The target is an extradiol dioxygenase from Rugosimonospora.

Target sequence: MVDLKLYGIRLRVNEPGRPFRFYRDAMGLTSRAGREDEEFALFVDSEGTGVELVSHREDRQDAAQGRPADHTTLIFDTTNVHDKLSALREWGAEVVDEPTDIVPLGVRIARLRDPAGNLIELRQKLT

Starting minibinder: MKELEKDLKKLYKYLEKLNFSDFRDAIVLVYRRYGDDPDPETKKDLEELKKVTFSNKNEEDLKKKKKLAYEIITRLWMRRLKEEAKRKRR

Computed backbone of the complex, before any changes:
């Protein structure tokens, strides 16, 4: 039993146009939101899994003496963020944001890093 | 009344701590929740949110964008709650 559904991947890109056209035209993904000249776009595959493109040239996170700006975030839906995060912590996950209910958005969100430092976002739909 | 204020405070705090890149990503959640709503006022708010989100370059503007986004998301949510209450009245 797998209680994780890959919702999608968030990609940090340096410019809007060329990556947009790559995912639309070369990869053949369906554009669900955003346009090729905008700083955000959401694509979905045939199963509904998303690829989010975000341009953040102006987001110069001063990761100063921390980690490089993350280029990729894996986004998963789960039915129980608390249970999943607790289990992942035992496997060496580093919690970045503890679970928080954002009721106006209808989600419980937690963020963590895998043992290699990759960013993961867990989302639970609130009912 | 207290639950509503509590939920709005959590939304505010969630948006407040986001850097620019994470703020842009959080707007995806708004479109997921409200983007298929056929209501004209909801569509208008989503267009306004898009305009707020897609400009500019410094932290002062990011703080302003977060404040405006918070206001727009609050309108979207309140409208949803009103419509849900109407349907539940019978």
């Amino acid at each position: 039993m797998v209680d994780l559904k890959l919702y999608g991947i968030r990609l940090r890109v340096n410019e809007p146009g060329r990556p947009f056209r790559f995912y639309r035209d070369a990869m053949g993904l369906t554009s669900r939101a955003g346009r090729e000249d905008e700083e955000f776009a959401l694509f979905v595959d045939s199963e509904g899994t998303g690829v989010e493109l975000v341009s953040h040239r102006e987001d110069r996170q001063d990761a100063a003496q921390g980690r490089p700006a993350d280029h990729t975030t894996l986004i998963f839906d789960t039915t129980n963020v608390h249970d999943k995060l607790s289990a992942l912590r035992e496997w060496g996950a580093e919690v970045v944001d503890e679970p928080t209910d954002i009721v106006p958005l209808g989600v419980r969100i937690a963020r963590l890093r895998d043992p290699a430092g990759n960013l993961i976002e867990l989302r639970q739909k609130l009912t | 009344m207290k639950e509503l204020e509590k939920d709005l405070k959590k939304l505010y705090k969630y948006l407040e701590k986001l850097n620019f890149s994470d703020f842009r990503d959080a707007i995806v959640l708004v479109y997921r929740r409200y983007g298929d709503d056929p209501d004209p006022e909801t569509k208008k708010d989503l267009e306004e949110l898009k305009k707020v989100t897609f400009s500019n370059k410094n932290e002062e503007d990011l703080k302003k964008k977060k404040k405006l986004a918070y206001e727009i998301i609050t309108r979207l949510w309140m409208r949803r709650l009103k419509e849900e209450a109407k349907r539940k009245r019978r």

All structures and binding effects here are computed predictions, and none has been measured in the lab.

Once S21→E + Y31→F is introduced, the design is predicted to become a much tighter binder. Both positions are on binder helix 2. S21 sits against target D59, whereas E21 lies against target R12 and H56, plausibly better company for an acid. Y31 has no steady partner, but F31 rests on target A33 and F40, a nonpolar patch that suits a ring without a hydroxyl. The pose also shifts, letting binder D22 and D25 form salt bridges with target R12. Either mutation could be responsible, and both carry forward in the current lead.

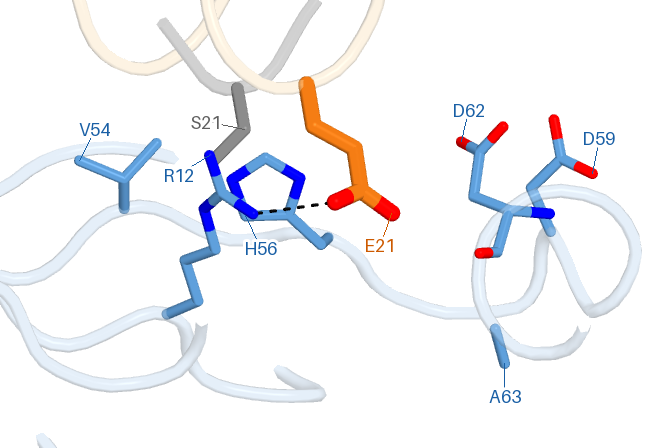
S21→E near target R12, H56 and D59, with the old side chain gray, the new one orange and target residues blue. Each close-up shows one of several predicted models, with close polar atoms joined by dashes; the discussion ignores those that don't recur across predictions.

With R33→H + K50→A, the binder is expected to bind far less tightly. In the current lead, R33 leans on target L105, and K50 on helix 3 pairs with target E38. Alanine cannot keep that salt bridge and histidine has less reach than arginine, but this candidate has no reliable pose to check either explanation against.

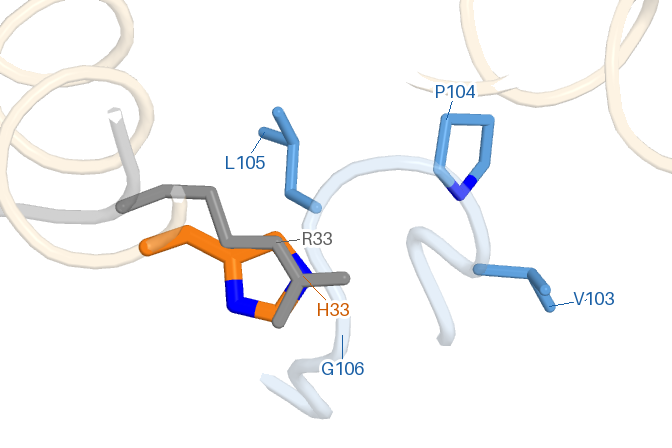
R33→H beside target P104, L105 and G106.

If R32→E + R33→H is made, binding is likely to be much poorer. Binder R32 lies against target Y7 and L42 and forms a salt bridge with target E52. Glutamate keeps Y7 and picks up target R123, but puts a negative charge beside E52. H33 still touches target L105, so the charge reversal is a reasonable suspect, though it is not tested alone.

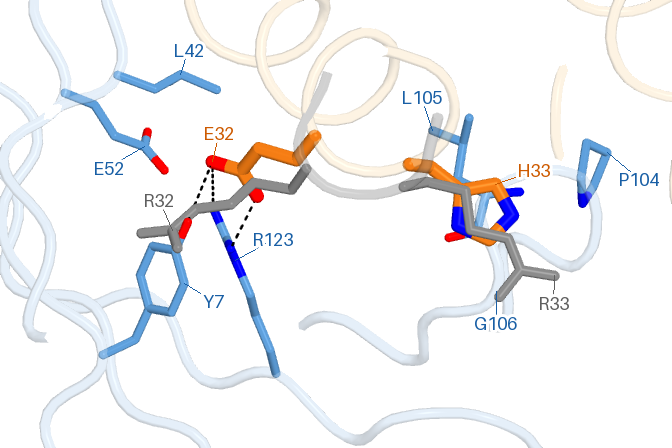
R32→E + R33→H with target Y7, E52, L105 and R123.

As far as predicted binding goes, E21→I + R32→M is strongly detrimental. Isoleucine removes the acid next to target R12 and H56, and methionine cannot pair with target E52. No dependable pose emerges, so a poor match to these polar surroundings is only an inference.

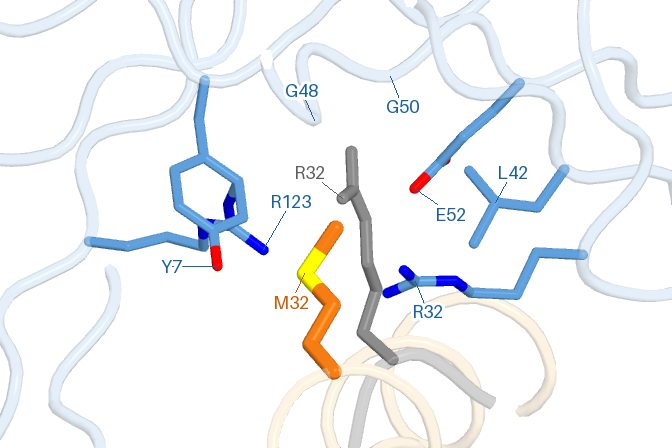
Binder R32→M among target Y7, L42 and E52.

Under K10→H + Y14→S, modelled binding is much worse. On helix 1, K10 only grazes target D101, while Y14 covers target I102. Serine is probably too small to replace the ring on that hydrophobic side chain, though the candidate's placement is too uncertain to show it.

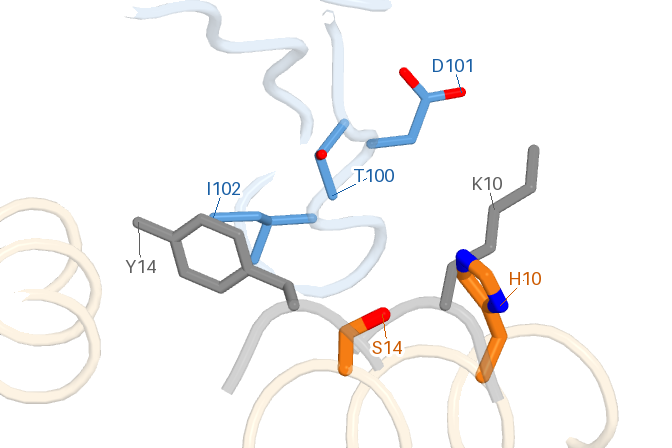
K10→H + Y14→S near target D101 and I102.

If R24→K + F54→K goes ahead, the current lead is predicted to remain the better binder by far. K24 keeps arginine's links to target E39 and the S55 backbone, while trading target H56 for V54. On helix 3, F54 nestles against target E39, F40 and V54, whereas K54 makes only a backbone hydrogen bond with E39. Lost aromatic packing looks the likelier cost, but the mutations are not separated.

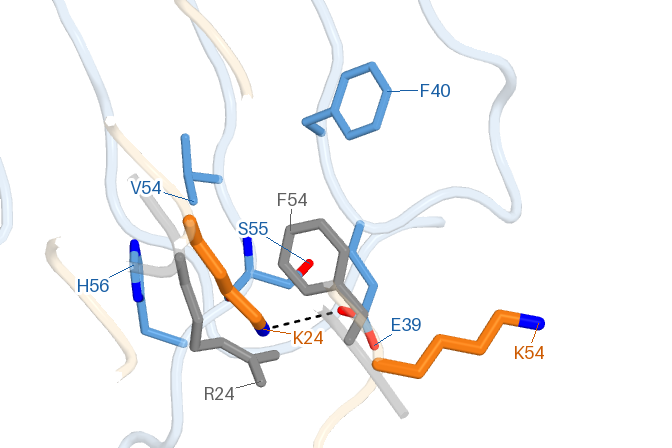
R24→K + F54→K with target E39, F40, V54, S55 and H56.

Once V28→N + L29→Y is introduced, the design is expected to become a much weaker binder. In the middle of helix 2, V28 contacts target F40 and E52, and L29 contacts target L105 and I109. A polar amide and a bulky ring may fit these spots badly, but there is no trustworthy pose to inspect.

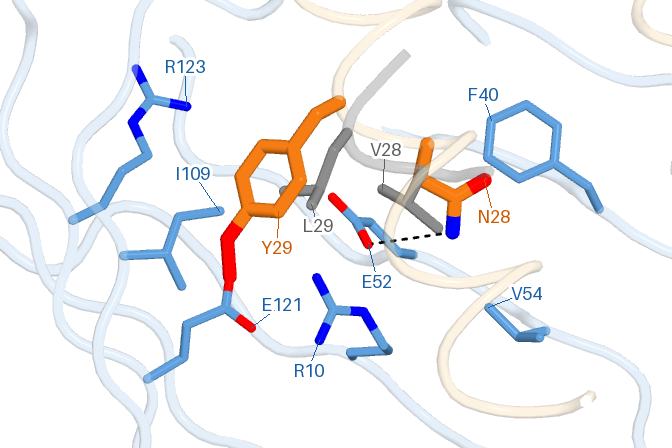
V28→N + L29→Y near target F40, E52 and I109.

With D22→F, the binder is expected to bind far less tightly. D22 on helix 2 forms salt bridges with target R12 and R111. Phenylalanine settles against target T100 and I109 instead, and the pose shifts, also separating binder R24 from target E39. The new hydrophobic contact apparently cannot repay the lost charge pairing.

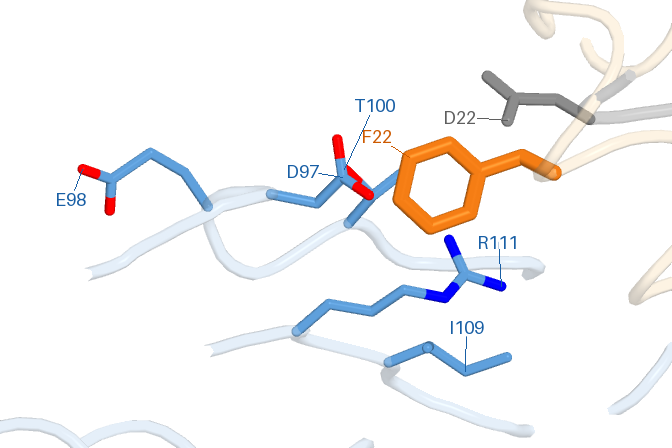
D22→F near target T100, I109 and R111, with the old binder laid onto the new pose.

If E47→N + W77→L is made, binding is likely to be much poorer. E47 on helix 3 sits near target E38, so removing its charge could ease a repulsion. However, W77 on helix 4 covers target V103 and P104, and leucine offers less surface. That loss may dominate, although the new arrangement cannot be modelled with confidence.

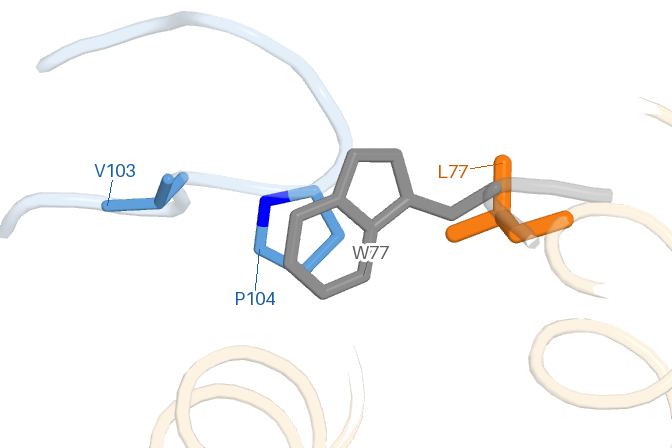
W77→L beside target V103 and P104.

As far as predicted binding goes, K17→N is detrimental. K17 on helix 1 reaches target D97 to form a salt bridge, while the shorter, neutral asparagine finds no lasting partner. Losing that pairing may contribute to the drop.

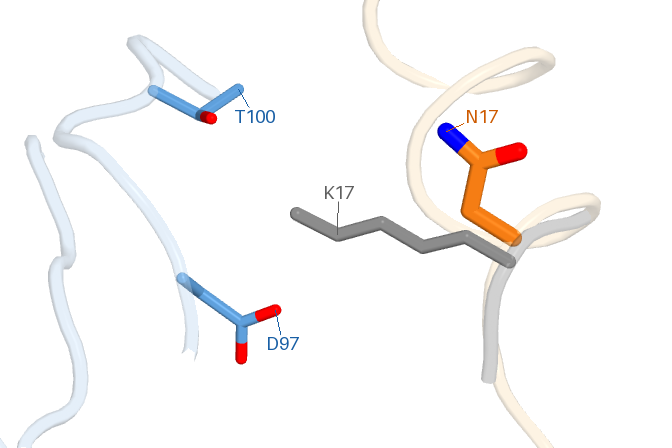
K17→N near target D97 and T100.

Under F31→M, computed binding is much worse. Binder F31 spans target A33 and F40, but methionine keeps only F40. A flat, rigid ring seems to fill this patch better than a flexible chain, and a new hydrogen bond from binder R33 to the target P104 backbone does not compensate.

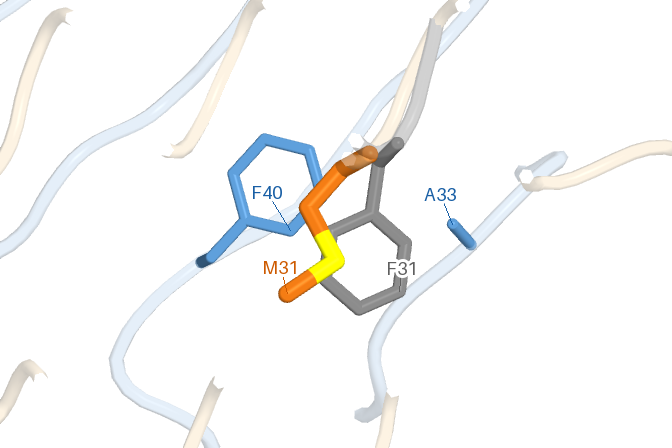
F31→M against target A33 and F40.

If L8→I goes ahead, the current lead is expected to stay well ahead as a binder. L8 on helix 1 just brushes target P104, and isoleucine makes no consistent contact. So small a change does not explain the result. A beta-branched side chain might disturb the helix or the binder's own core.

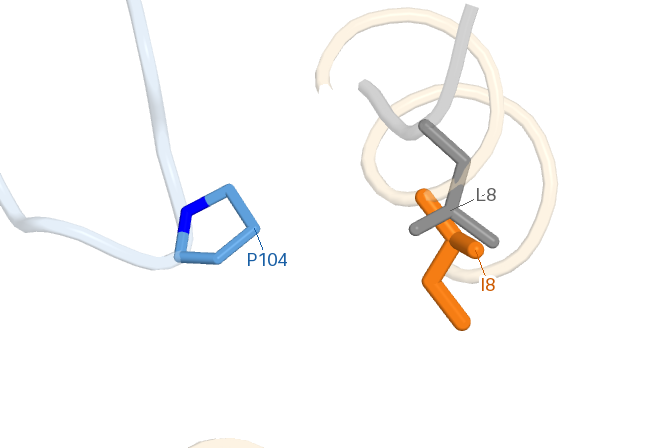
L8→I near target P104.

Once D25→K + R32→E is introduced, the design is predicted to become a far weaker binder. Binder D25 touches target R10, pairs with R12 and hydrogen bonds to H56, while binder R32 pairs with target E52. Reversing both charges would set like against like at each site, which may be why no convincing pose appears.

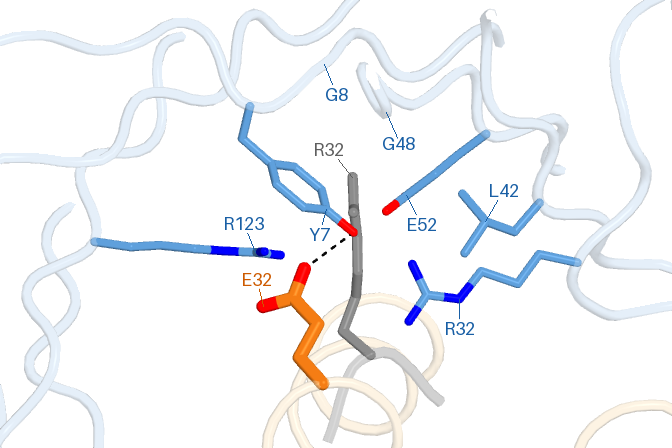
Binder R32→E among target Y7, L42, E52 and R123.

With E21→V + R24→Y, the binder is expected to bind much less tightly. V21 keeps target R12 but loses H56. Y24 hardly reaches target E39, giving up arginine's salt bridge there and its hydrogen bond to the target S55 backbone. The pose shifts and binder D22 and D25 lose their bridges to target R12, suggesting that these polar contacts depend on one another.

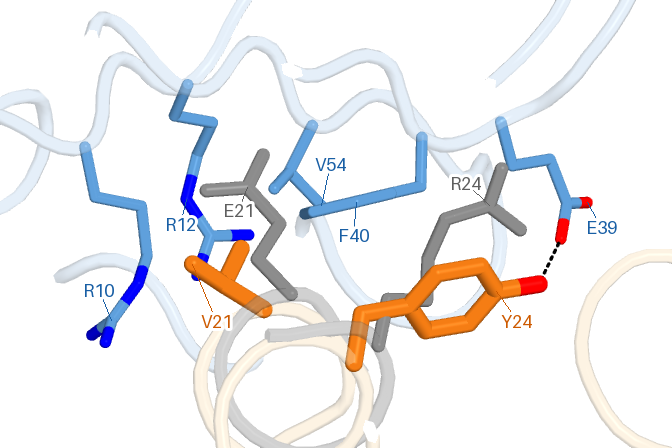
E21→V + R24→Y near target R12 and E39, with the old binder overlaid on the new pose.

If R33→Q is made, binding is likely to be better. Glutamine rests on target L105 just as arginine does. A neutral side chain may be more comfortable beside that leucine, but the contacts do not really explain the gain. Binder V28 even loses target F40, and binder K17 loses its bridge to target D97, so that bridge appears dispensable here. This candidate becomes the current lead.

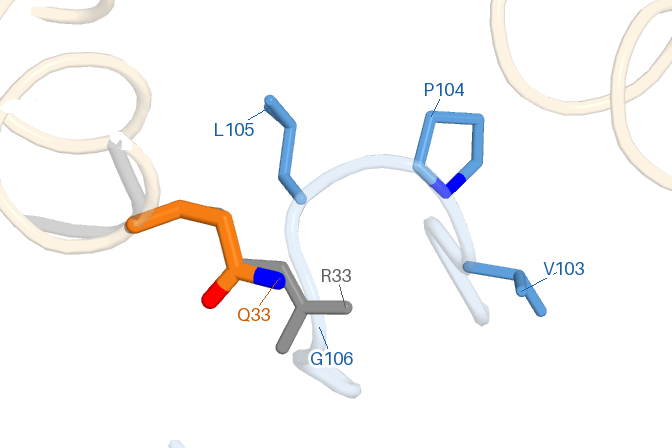
R33→Q beside target P104, L105 and G106.

As far as predicted binding goes, D25→Q + V30→A is strongly detrimental. Q25 leaves aspartate's site at target R10, R12 and H56 for target I75, and A30 only skims target L105, which valine contacts properly. In the shifted pose, binder E21 and D22 also lose their interactions with target R12. Lost charge and lost bulk could both contribute.

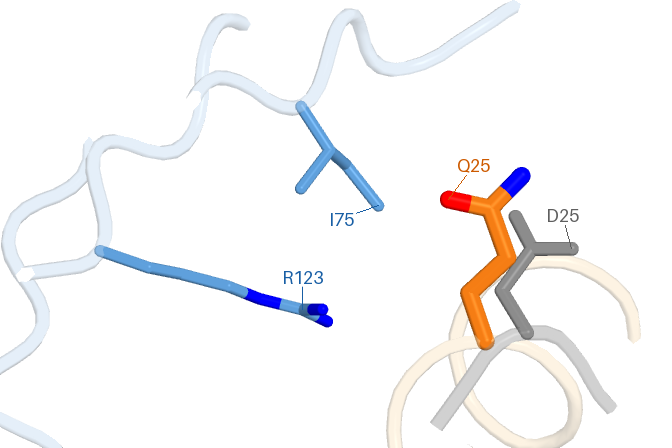
D25→Q near target I75 and R123, with the old binder overlaid on the new pose.

The best design overall carries S21→E + Y31→F + R33→Q and is predicted to bind far better than the start, with a confidently modelled interface.

Final sequence: MKELEKDLKKLYKYLEKLNFEDFRDAIVLVFRQYGDDPDPETKKDLEELKKVTFSNKNEEDLKKKKKLAYEIITRLWMRRLKEEAKRKRR

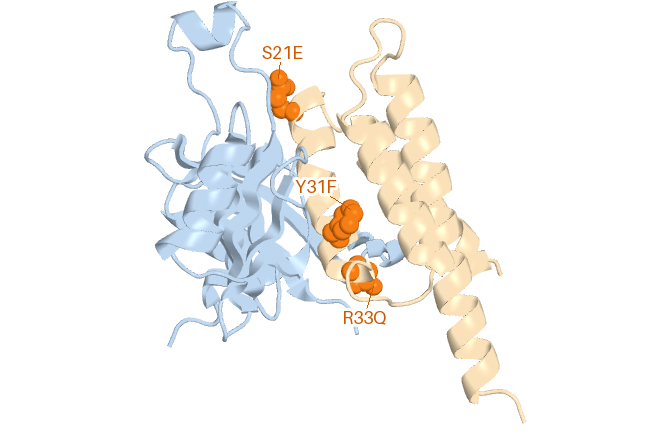
The final complex, with the target pale blue, the binder pale orange and the side chains that differ from the start as orange spheres.

For this target, the predictions favor an interface carried by binder helix 2, with charges matched site by site. That means acids at binder 22 and 25 facing the target's R10, R12 and R111, with binder E21 alongside. It also means arginines at binder 24, reaching the target S55 backbone, and at binder 32, pairing with target E52.

On the nonpolar patches, they favor phenylalanine at binder 31 over target A33 and F40, with binder F54 nearby. Binder Y14, L29, V30 and W77 cover the target stretch from I102 to L105, where glutamine is preferred to arginine at binder 33. Binder L8 and K17 also fare better than their replacements. The evidence is cleanest for positions 8, 17, 22, 31 and 33, since the others change only in pairs.

The modelling argues against neutralizing or reversing the paired charges on helix 2, swapping them for hydrophobic groups, or replacing the interface aromatics with smaller or more flexible side chains.